Q: What chemical problem does this site pose for a binder?

A: The target, an RNA-binding S4 domain-containing protein from Candidatus Cloacimonadota, presents strands and loops where hydrophobic side chains lie among acids and bases. A binder has to cover the greasy patches while finding partners for the charges beside them. Nothing here is measured: the structures and all effects on binding come from computation.

Q: We begin with an antibody Fv and this target sequence: MRLDLFLKKIRIVKTRAKSKTLCKRELVSLNDVKAKPGKNIKLGDIIRIDFGKRILVIEVTEIPPGNVLKPEASSYYNVIKDESVNII

The starting Fv is: VH: QVQLQESGPGLVKPSETLSLTCTVSGYSISSSYYWGWIRQPPGKGLEWIGSITYRGRTLYNPSLKTRVTISVDTSKNQFSLKLSSVTAADTAVYYCARELEYNRGGITYHPKAFDIWGQGTMVTVSS VL: QSALTQPPSASGSPGQSVTISCTGTSSVVVFMDIVSWYQQHPGKAPKLMIYEVSKRPSGVPDRFSGSKSGNTASLTVSGLQAEDEADYYCSSLASGSRIVFGGGTKLTVL

Here is the predicted structure of the unmutated complex.
């Protein structure tokens, strides 16, 4: 599954266009390498996403077979780190 | 109180398979997501071997991946390590451990740290 | 070559503070935002002292503290006591979804 689609399906981002933009701005890393939106993900991959005021680090625990219901979205990843970044 | 205990043969011949079991007491294996194996050669540092989820999904150290199998038996509250084709370089103290998790704001966090360890078991690879 | 570099030894007198460093190497990418620290007495299993750079598990005294600057994490032990004499290992997540440990630091209390 493509990284940009995965982030949308698990509801980390609302649209694939936003996922693609984050990757193009070098704000997404896959296993600490800046990731292209079309990179295929696999189980155990570590994804770091810089939202500016928030840093999110997740581990991929399952790859969705299809559509993901909102209550089920968090079952596809483990949160490693989720911190607010103070810019002062 | 949560306790982890390693068990298995302390002496293994070269080219054979090292086999260890971790028995968890005072806590259900299904109450934590990840369970790990770590080793330490005598007088040397710590090396992560791999981890397993309570549902059976595994993550292995790439340097050992071709020789390692980790399995879980939730009905026995145990998880196990097999390391094939051993050499003298596999002589070490072997630890099983629980991976730390915590809840905050309805989210469970996994900081990739081991908070409870077994006492360790020495495995010697010798003819 | 460990993916995390620690000094092989450190020392201090009772009541003083000692800082142990843990630096990611350029040869392997290590996530320094989730560094853990372990204390190991001779013949014993490691004990988790710090996780996620600076957080203490329940039961770990606040004289153990962690920090990070750039690619270097630090463990500071203040108010040194005789029982703090041990080996200390840092650990983190490295590229390829693997957990790595530093080479260890032997802390001596003089």
């Amino acid at each position: 599954m493509r990284l940009d689609l995965f982030l949308k399906k698990i509801r980390i981002v609302k649209t694939r266009a936003k996922s693609k933009t984050l990757c193009k701005r070098e704000l997404v890393s896959l296993n600490d390498v800046k990731a292209k939106p079309g990179k295929n993900i696999k189980l155990g991959d570590i994804i770091r996403i810089d939202f500016g005021k928030r840093i999110l680090v997740i581990e991929v625990t399952e790859i969705p077979p299809g559509n993901v219901l909102k209550p089920e979205a968090s079952s596809y990843y483990n949160v490693i780190k989720d911190e607010s970044v103070n810019i002062i | 109180q949560v306790q982890l205990q390693e068990s298995g043969p302390g002496l293994v011949k070269p080219s054979e398979t090292l086999s260890l079991t971790c028995t968890v007491s005072g806590y259900s294996i299904s109450s934590s997501y990840y369970w790990g194996w770590i080793r330490q050669p005598p007088g040397k540092g710590l090396e992560w071997i791999g981890s397993i989820t309570y549902r059976g999904r595994t993550l292995y150290n790439p340097s050992l991946k071709t020789r390692v199998t980790i399995s879980v038996d939730t009905s026995k509250n145990q998880f196990s390590l097999k390391l094939s084709s051993v050499t003298a370089a596999d002589t070490a103290v072997y630890y099983c451990a629980r991976e730390l998790e915590y809840n905050r704001g309805g989210i469970t966090y996994h900081p990739k740290a081991f908070d409870i360890w077994g006492q360790g078991t020495m495995v010697t690879v010798s003819s | 070559q460990s993916a995390l570099t620690q000094p092989p030894s450190a020392s201090g007198s009772p009541g003083q503070s000692v800082t142990i460093s843990c630096t990611g190497t350029s040869s392997v990418v290590v996530f320094m935002d989730i560094v853990s620290w372990y204390q190991q007495h001779p013949g014993k299993a490691p004990k988790l002292m710090i996780y996620e750079v600076s957080k203490r598990p329940s039961g770990v005294p606040d004289r153990f503290s962690g920090s990070k600057s750039g690619n270097t994490a630090s463990l500071t032990v203040s108010g040194l006591q005789a029982e703090d004499e041990a080996d200390y290992y840092c650990s983190s997540l490295a590229s390829g979804s693997r957990i790595v440990f530093g080479g260890g630091t032997k802390l001596t209390v003089l």

How do they meet?

A: H: marks the heavy chain, L: the light chain, and target residues have no prefix. Numbering is sequential along each chain. CDR-H3 lies along N78 to D82, H:Y34 and H:K112 converge on E59, and CDR-L1 reaches from N31 and D32 to R48 and K81. Each variant is compared with the parent sequence, meaning the best design so far.

Q: What does H:P111L do in CDR-H3?

A: It comes out behind in the prediction. The proline only grazes I80, and the leucine variant has no reliable pose. Proline restricts the backbone, so it may matter by shaping the loop.

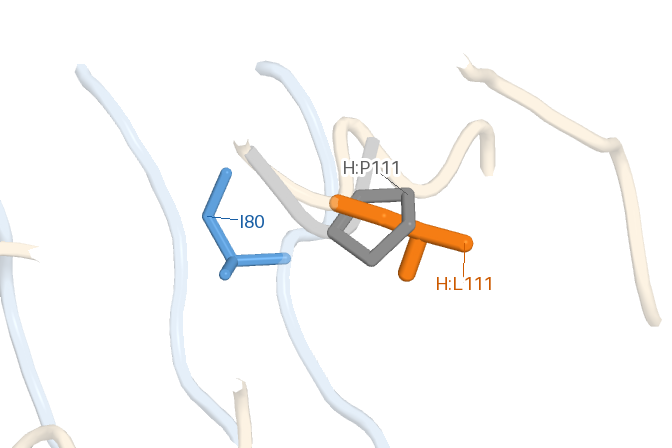
H:P111L near target I80, laid onto the parent's pose, with the old side chain gray, the new one orange and target residues blue. The close-ups each come from a single predicted structure, whose polar contacts are dashed; some don't hold up in repeat predictions, and the text doesn't count them.

Q: And L:S95A, in CDR-L3?

A: This is expected to be a stronger binder, and it becomes the parent sequence. Serine brushes N31, whereas alanine packs against it. Dropping a hydroxyl with no evident target partner plausibly allows a closer fit.

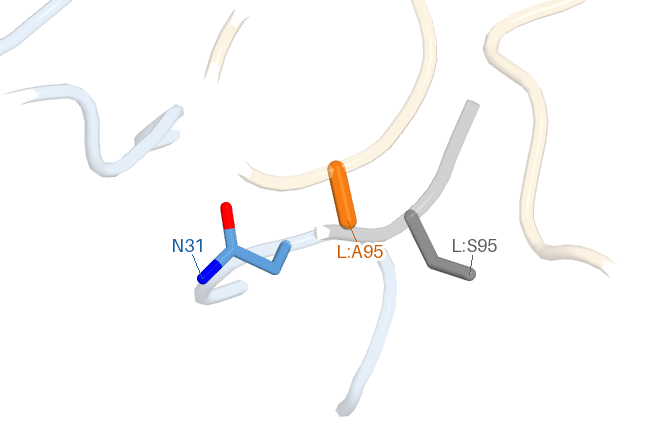
L:S95A beside target N31.

Q: What about H:Y34R, H:L59Y, L:V29I and L:F31L together?

A: They are predicted to destabilize the complex. H:R34 replaces tyrosine's hydrogen bond and packing on E59 with a salt bridge. L:L31 merely skims I46 and V57, where phenylalanine covered N31, D32 and I46. H:59 still grazes E59, and L:29 still rests on D32. Elsewhere, packing on K81 grows while H:Y33 leaves T61. Lost aromatic packing may contribute, but no single substitution can be blamed.

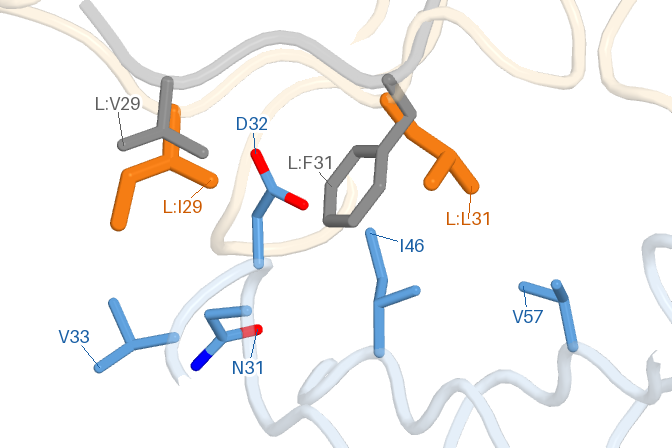
L:F31L and L:V29I with target N31, D32, V33, I46 and V57.

Q: How does L:V30R fare in CDR-L1?

A: A weaker binder is expected. Arginine packs on D32, which valine hardly reached, but forms no salt bridge. The pose shifts and L:V29 loses its own contact with D32, suggesting that this version of the loop accommodates arginine poorly.

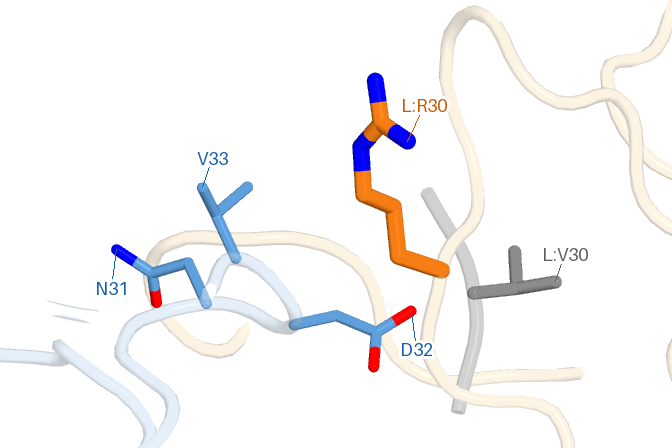
L:V30R with target N31, D32 and V33.

Q: Suppose H:Y33N, L:V30Y, L:L93V and L:S97Y are combined.

A: That variant comes out far behind in the prediction, with no dependable pose. In the parent sequence, H:Y33 covers T61 and N78, L:V30 brushes D32, L:L93 rests on I46, and L:S97 hydrogen-bonds to E59 and the G44 backbone. Shrinking two packing residues and enlarging two small ones could spoil the fit in several ways.

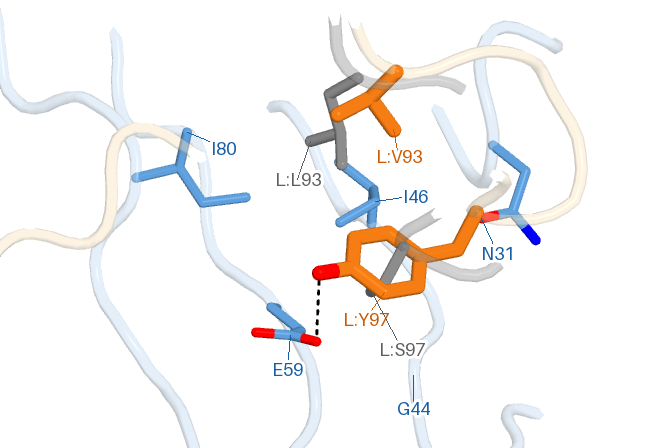
L:S97Y and L:L93V with target N31, G44, I46, E59 and I80.

Q: What happens with L:G96R in CDR-L3?

A: Predicted binding is essentially unchanged, so the parent sequence stays. Glycine lightly touches N31 and G44. Arginine's backbone hydrogen-bonds to N31 and the residue packs on K42, but this brings positive charges together, which may cancel the gain.

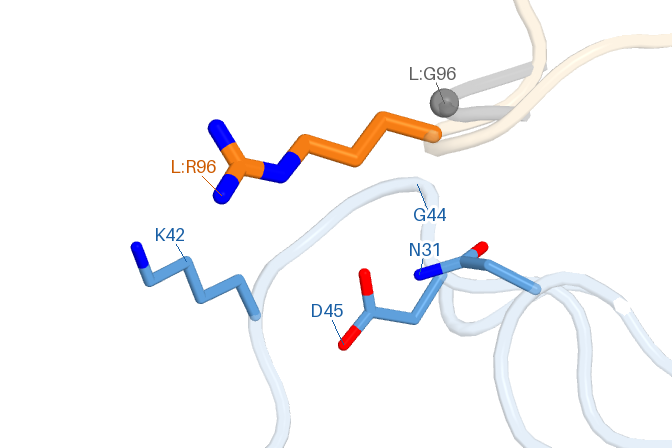
L:G96R with target N31, K42, G44 and D45.

Q: And adding a hydroxyl with L:F31Y?

A: It is predicted to destabilize the complex severely. The ring keeps its packing on N31, D32 and I46 and gains a hydrogen bond to the D32 backbone, while H:R57 gains one to the T61 backbone. However, L:D33 loses its salt bridge with R48. That loss may outweigh the new bonds.

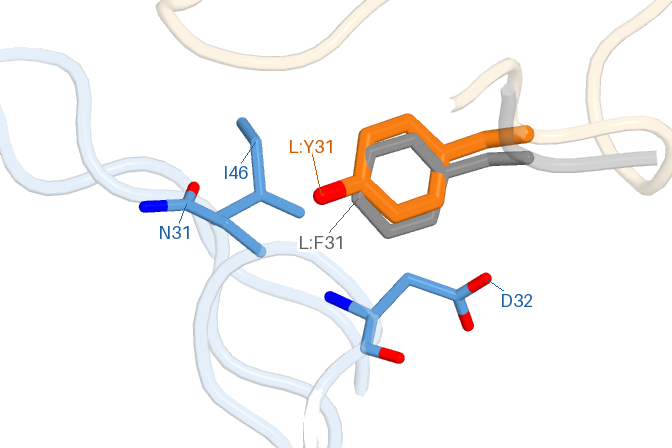
L:F31Y with target N31, D32 and I46.

Q: How about H:Y54H with L:V29F, L:V30R and L:F31S?

A: The combination comes out ahead in the prediction, and all four substitutions enter the parent sequence. The contacts do not explain why. H:54 has no stable target contact before or after, L:F29 loses valine's packing on D32, and L:S31 gives up the ring's packing and only brushes D32, as L:30 still does. L:V30R was unfavorable alone, so its effect may depend on its neighbors, or the other changes may offset it.

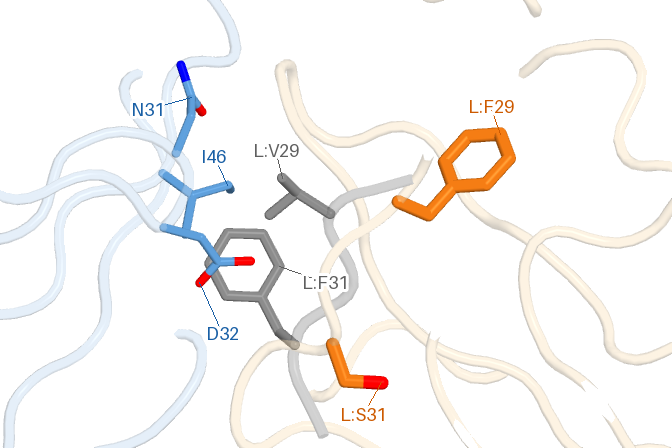
L:F31S and L:V29F with target N31, D32 and I46.

Q: What does an acid do in CDR-L3, with L:G96D?

A: This is expected to be a weaker binder. Glycine now makes a backbone hydrogen bond to N31, while aspartate holds no lasting contact. L:S97 also loses its backbone bond and packing with G44, despite H:H110 gaining a bond to N78. Since arginine was tolerated earlier, the trouble may be aspartate's charge or backbone preferences more than its size.

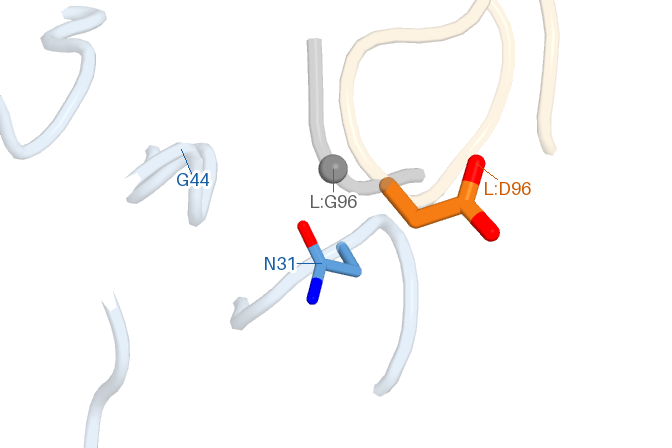
L:G96D with target N31 and G44.

Q: What follows from H:Y34F, in CDR-H1?

A: The prediction puts it far behind. Phenylalanine still packs on E59 but cannot hydrogen-bond to it. The likely cost is covering a carboxylate while removing one of its polar partners.

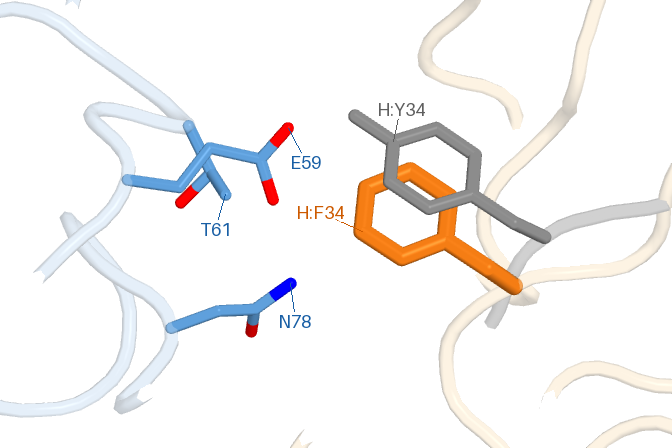
H:Y34F with target E59, T61 and N78.

Q: And the same substitution next door, H:Y33F?

A: It comes out about level in the prediction and is not kept. Both rings pack on T61 and N78. This tyrosine makes no hydrogen bond to the target, so its hydroxyl appears dispensable.

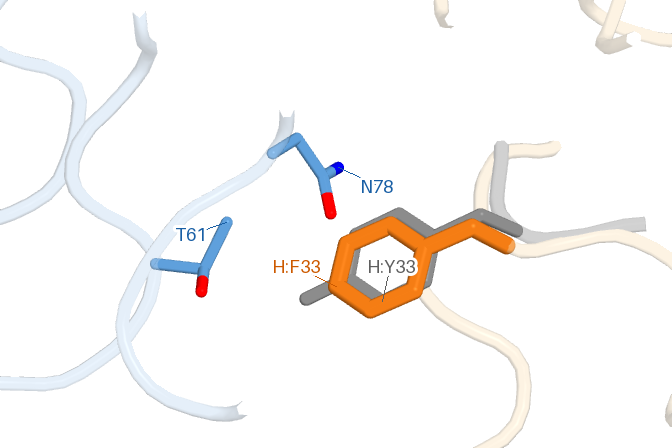
H:Y33F with target T61 and N78.

Q: What about shortening a CDR-L1 side chain with L:I34V?

A: This is predicted to stabilize the complex and is carried forward. Valine only skims I80, on which isoleucine packed, and L:S97 loses packing on G44. Yet L:R30 gains a salt bridge with D32 and H:H110 a hydrogen bond to N78. The smaller residue perhaps lets the loops settle into better polar contacts, even though framework L:K68 approaches the like-charged K81.

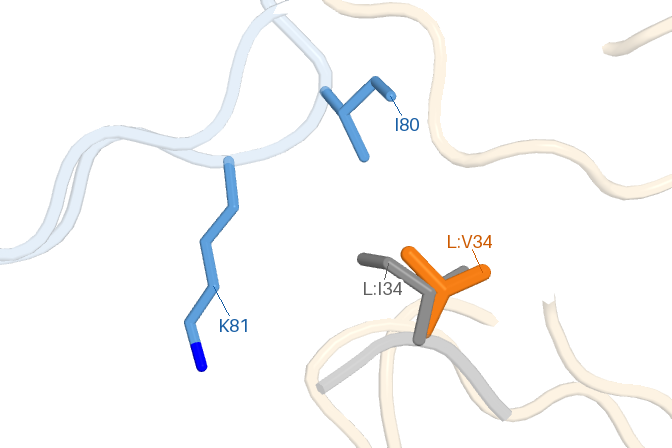
L:I34V with target I80 and K81.

Q: How does the CDR-H3 charge reversal H:K112E turn out?

A: A much weaker binder is expected. Lysine forms a salt bridge with E59 and lies against I80, while the glutamate variant yields no trustworthy pose. Placing an acid opposite E59 presumably turns attraction into repulsion.

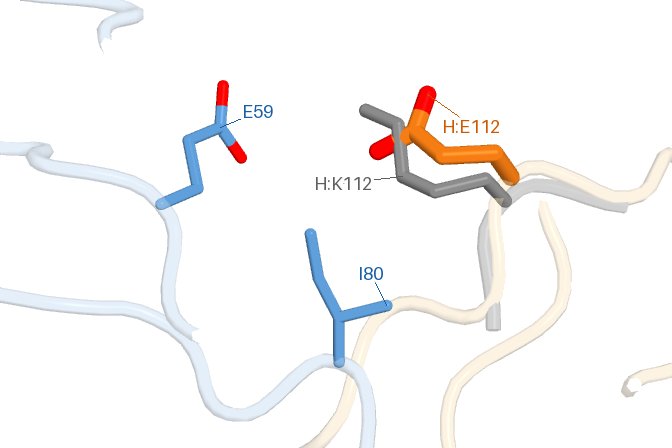
H:K112E with target E59 and I80, laid onto the parent's pose.

Q: What of H:L59N, L:R30G, L:M32F and L:D33Y together?

A: They come out behind in the prediction. L:G30 retains a backbone hydrogen bond to D32 but loses the salt bridge. L:Y33 packs on I46, R48 and V57 and hydrogen-bonds to D32 and K81, but gives up aspartate's salt bridges with R48 and K81. H:N59 loses a faint contact with E59, and L:F32 gains one with K81. The added packing seems not to repay the lost charge pairs, though the individual effects are unresolved.

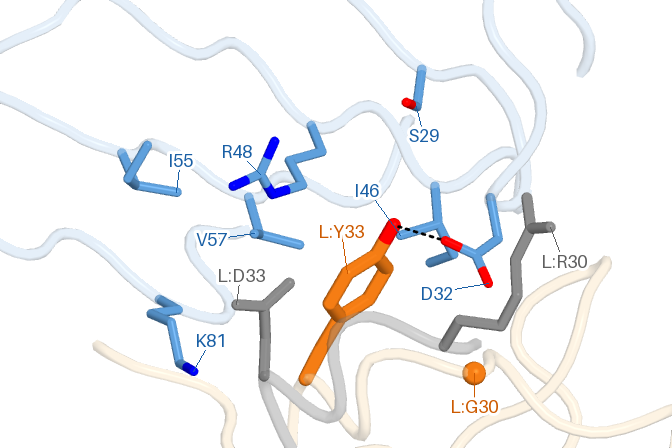
L:D33Y and L:R30G with target S29, D32, I46, R48, I55, V57 and K81.

Q: And H:P111I, in CDR-H3?

A: The complex is predicted to be strongly destabilized. Isoleucine loses proline's light touch on I80, which seems too little to explain the drop, especially as L:K68 moves away from K81. With leucine also unfavorable, a role for proline in holding the loop's shape is the likelier reading.

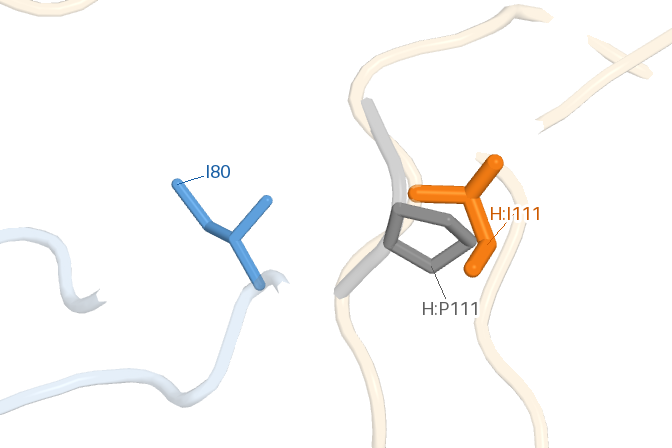
H:P111I near target I80.

Q: Which design is best overall?

A: The one carrying H:Y54H, L:V29F, L:V30R, L:F31S, L:I34V and L:S95A. It comes out far ahead of the start in the prediction, with moderate confidence in its interface. In this model, L:F29 covers N31, D32 and I46, as L:F31 originally did, and L:S31 packs on R48.

Its sequence is: VH: QVQLQESGPGLVKPSETLSLTCTVSGYSISSSYYWGWIRQPPGKGLEWIGSITHRGRTLYNPSLKTRVTISVDTSKNQFSLKLSSVTAADTAVYYCARELEYNRGGITYHPKAFDIWGQGTMVTVSS VL: QSALTQPPSASGSPGQSVTISCTGTSSVFRSMDVVSWYQQHPGKAPKLMIYEVSKRPSGVPDRFSGSKSGNTASLTVSGLQAEDEADYYCSSLAAGSRIVFGGGTKLTVL

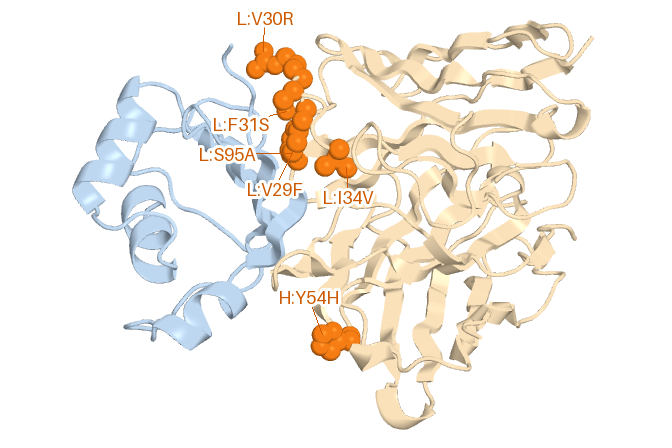
The final complex, with the target pale blue, the binder pale orange and side chains that differ from the start as orange spheres.

Q: What does this target want from a binder?

A: The predictions favor polar partners for its charges: a tyrosine hydroxyl at H:34 and lysine at H:112 for E59, aspartate at L:33 for R48 and K81, and, in the remodelled CDR-L1, arginine at L:30 for D32. They favor proline at H:111, within a loop where H:I107 and H:Y109 cover V79 and H:H110 pairs with its backbone. Small side chains suit L:34 and L:95, and either tyrosine or phenylalanine serves at H:33. The best model also has an aromatic ring and L:L93 over I46, with L:S97 bonding to G44 and E59. The changes to avoid, by these predictions, are acids at H:112 or L:96, branched replacements for H:P111, and gains in packing or hydrogen bonding that cost an existing salt bridge.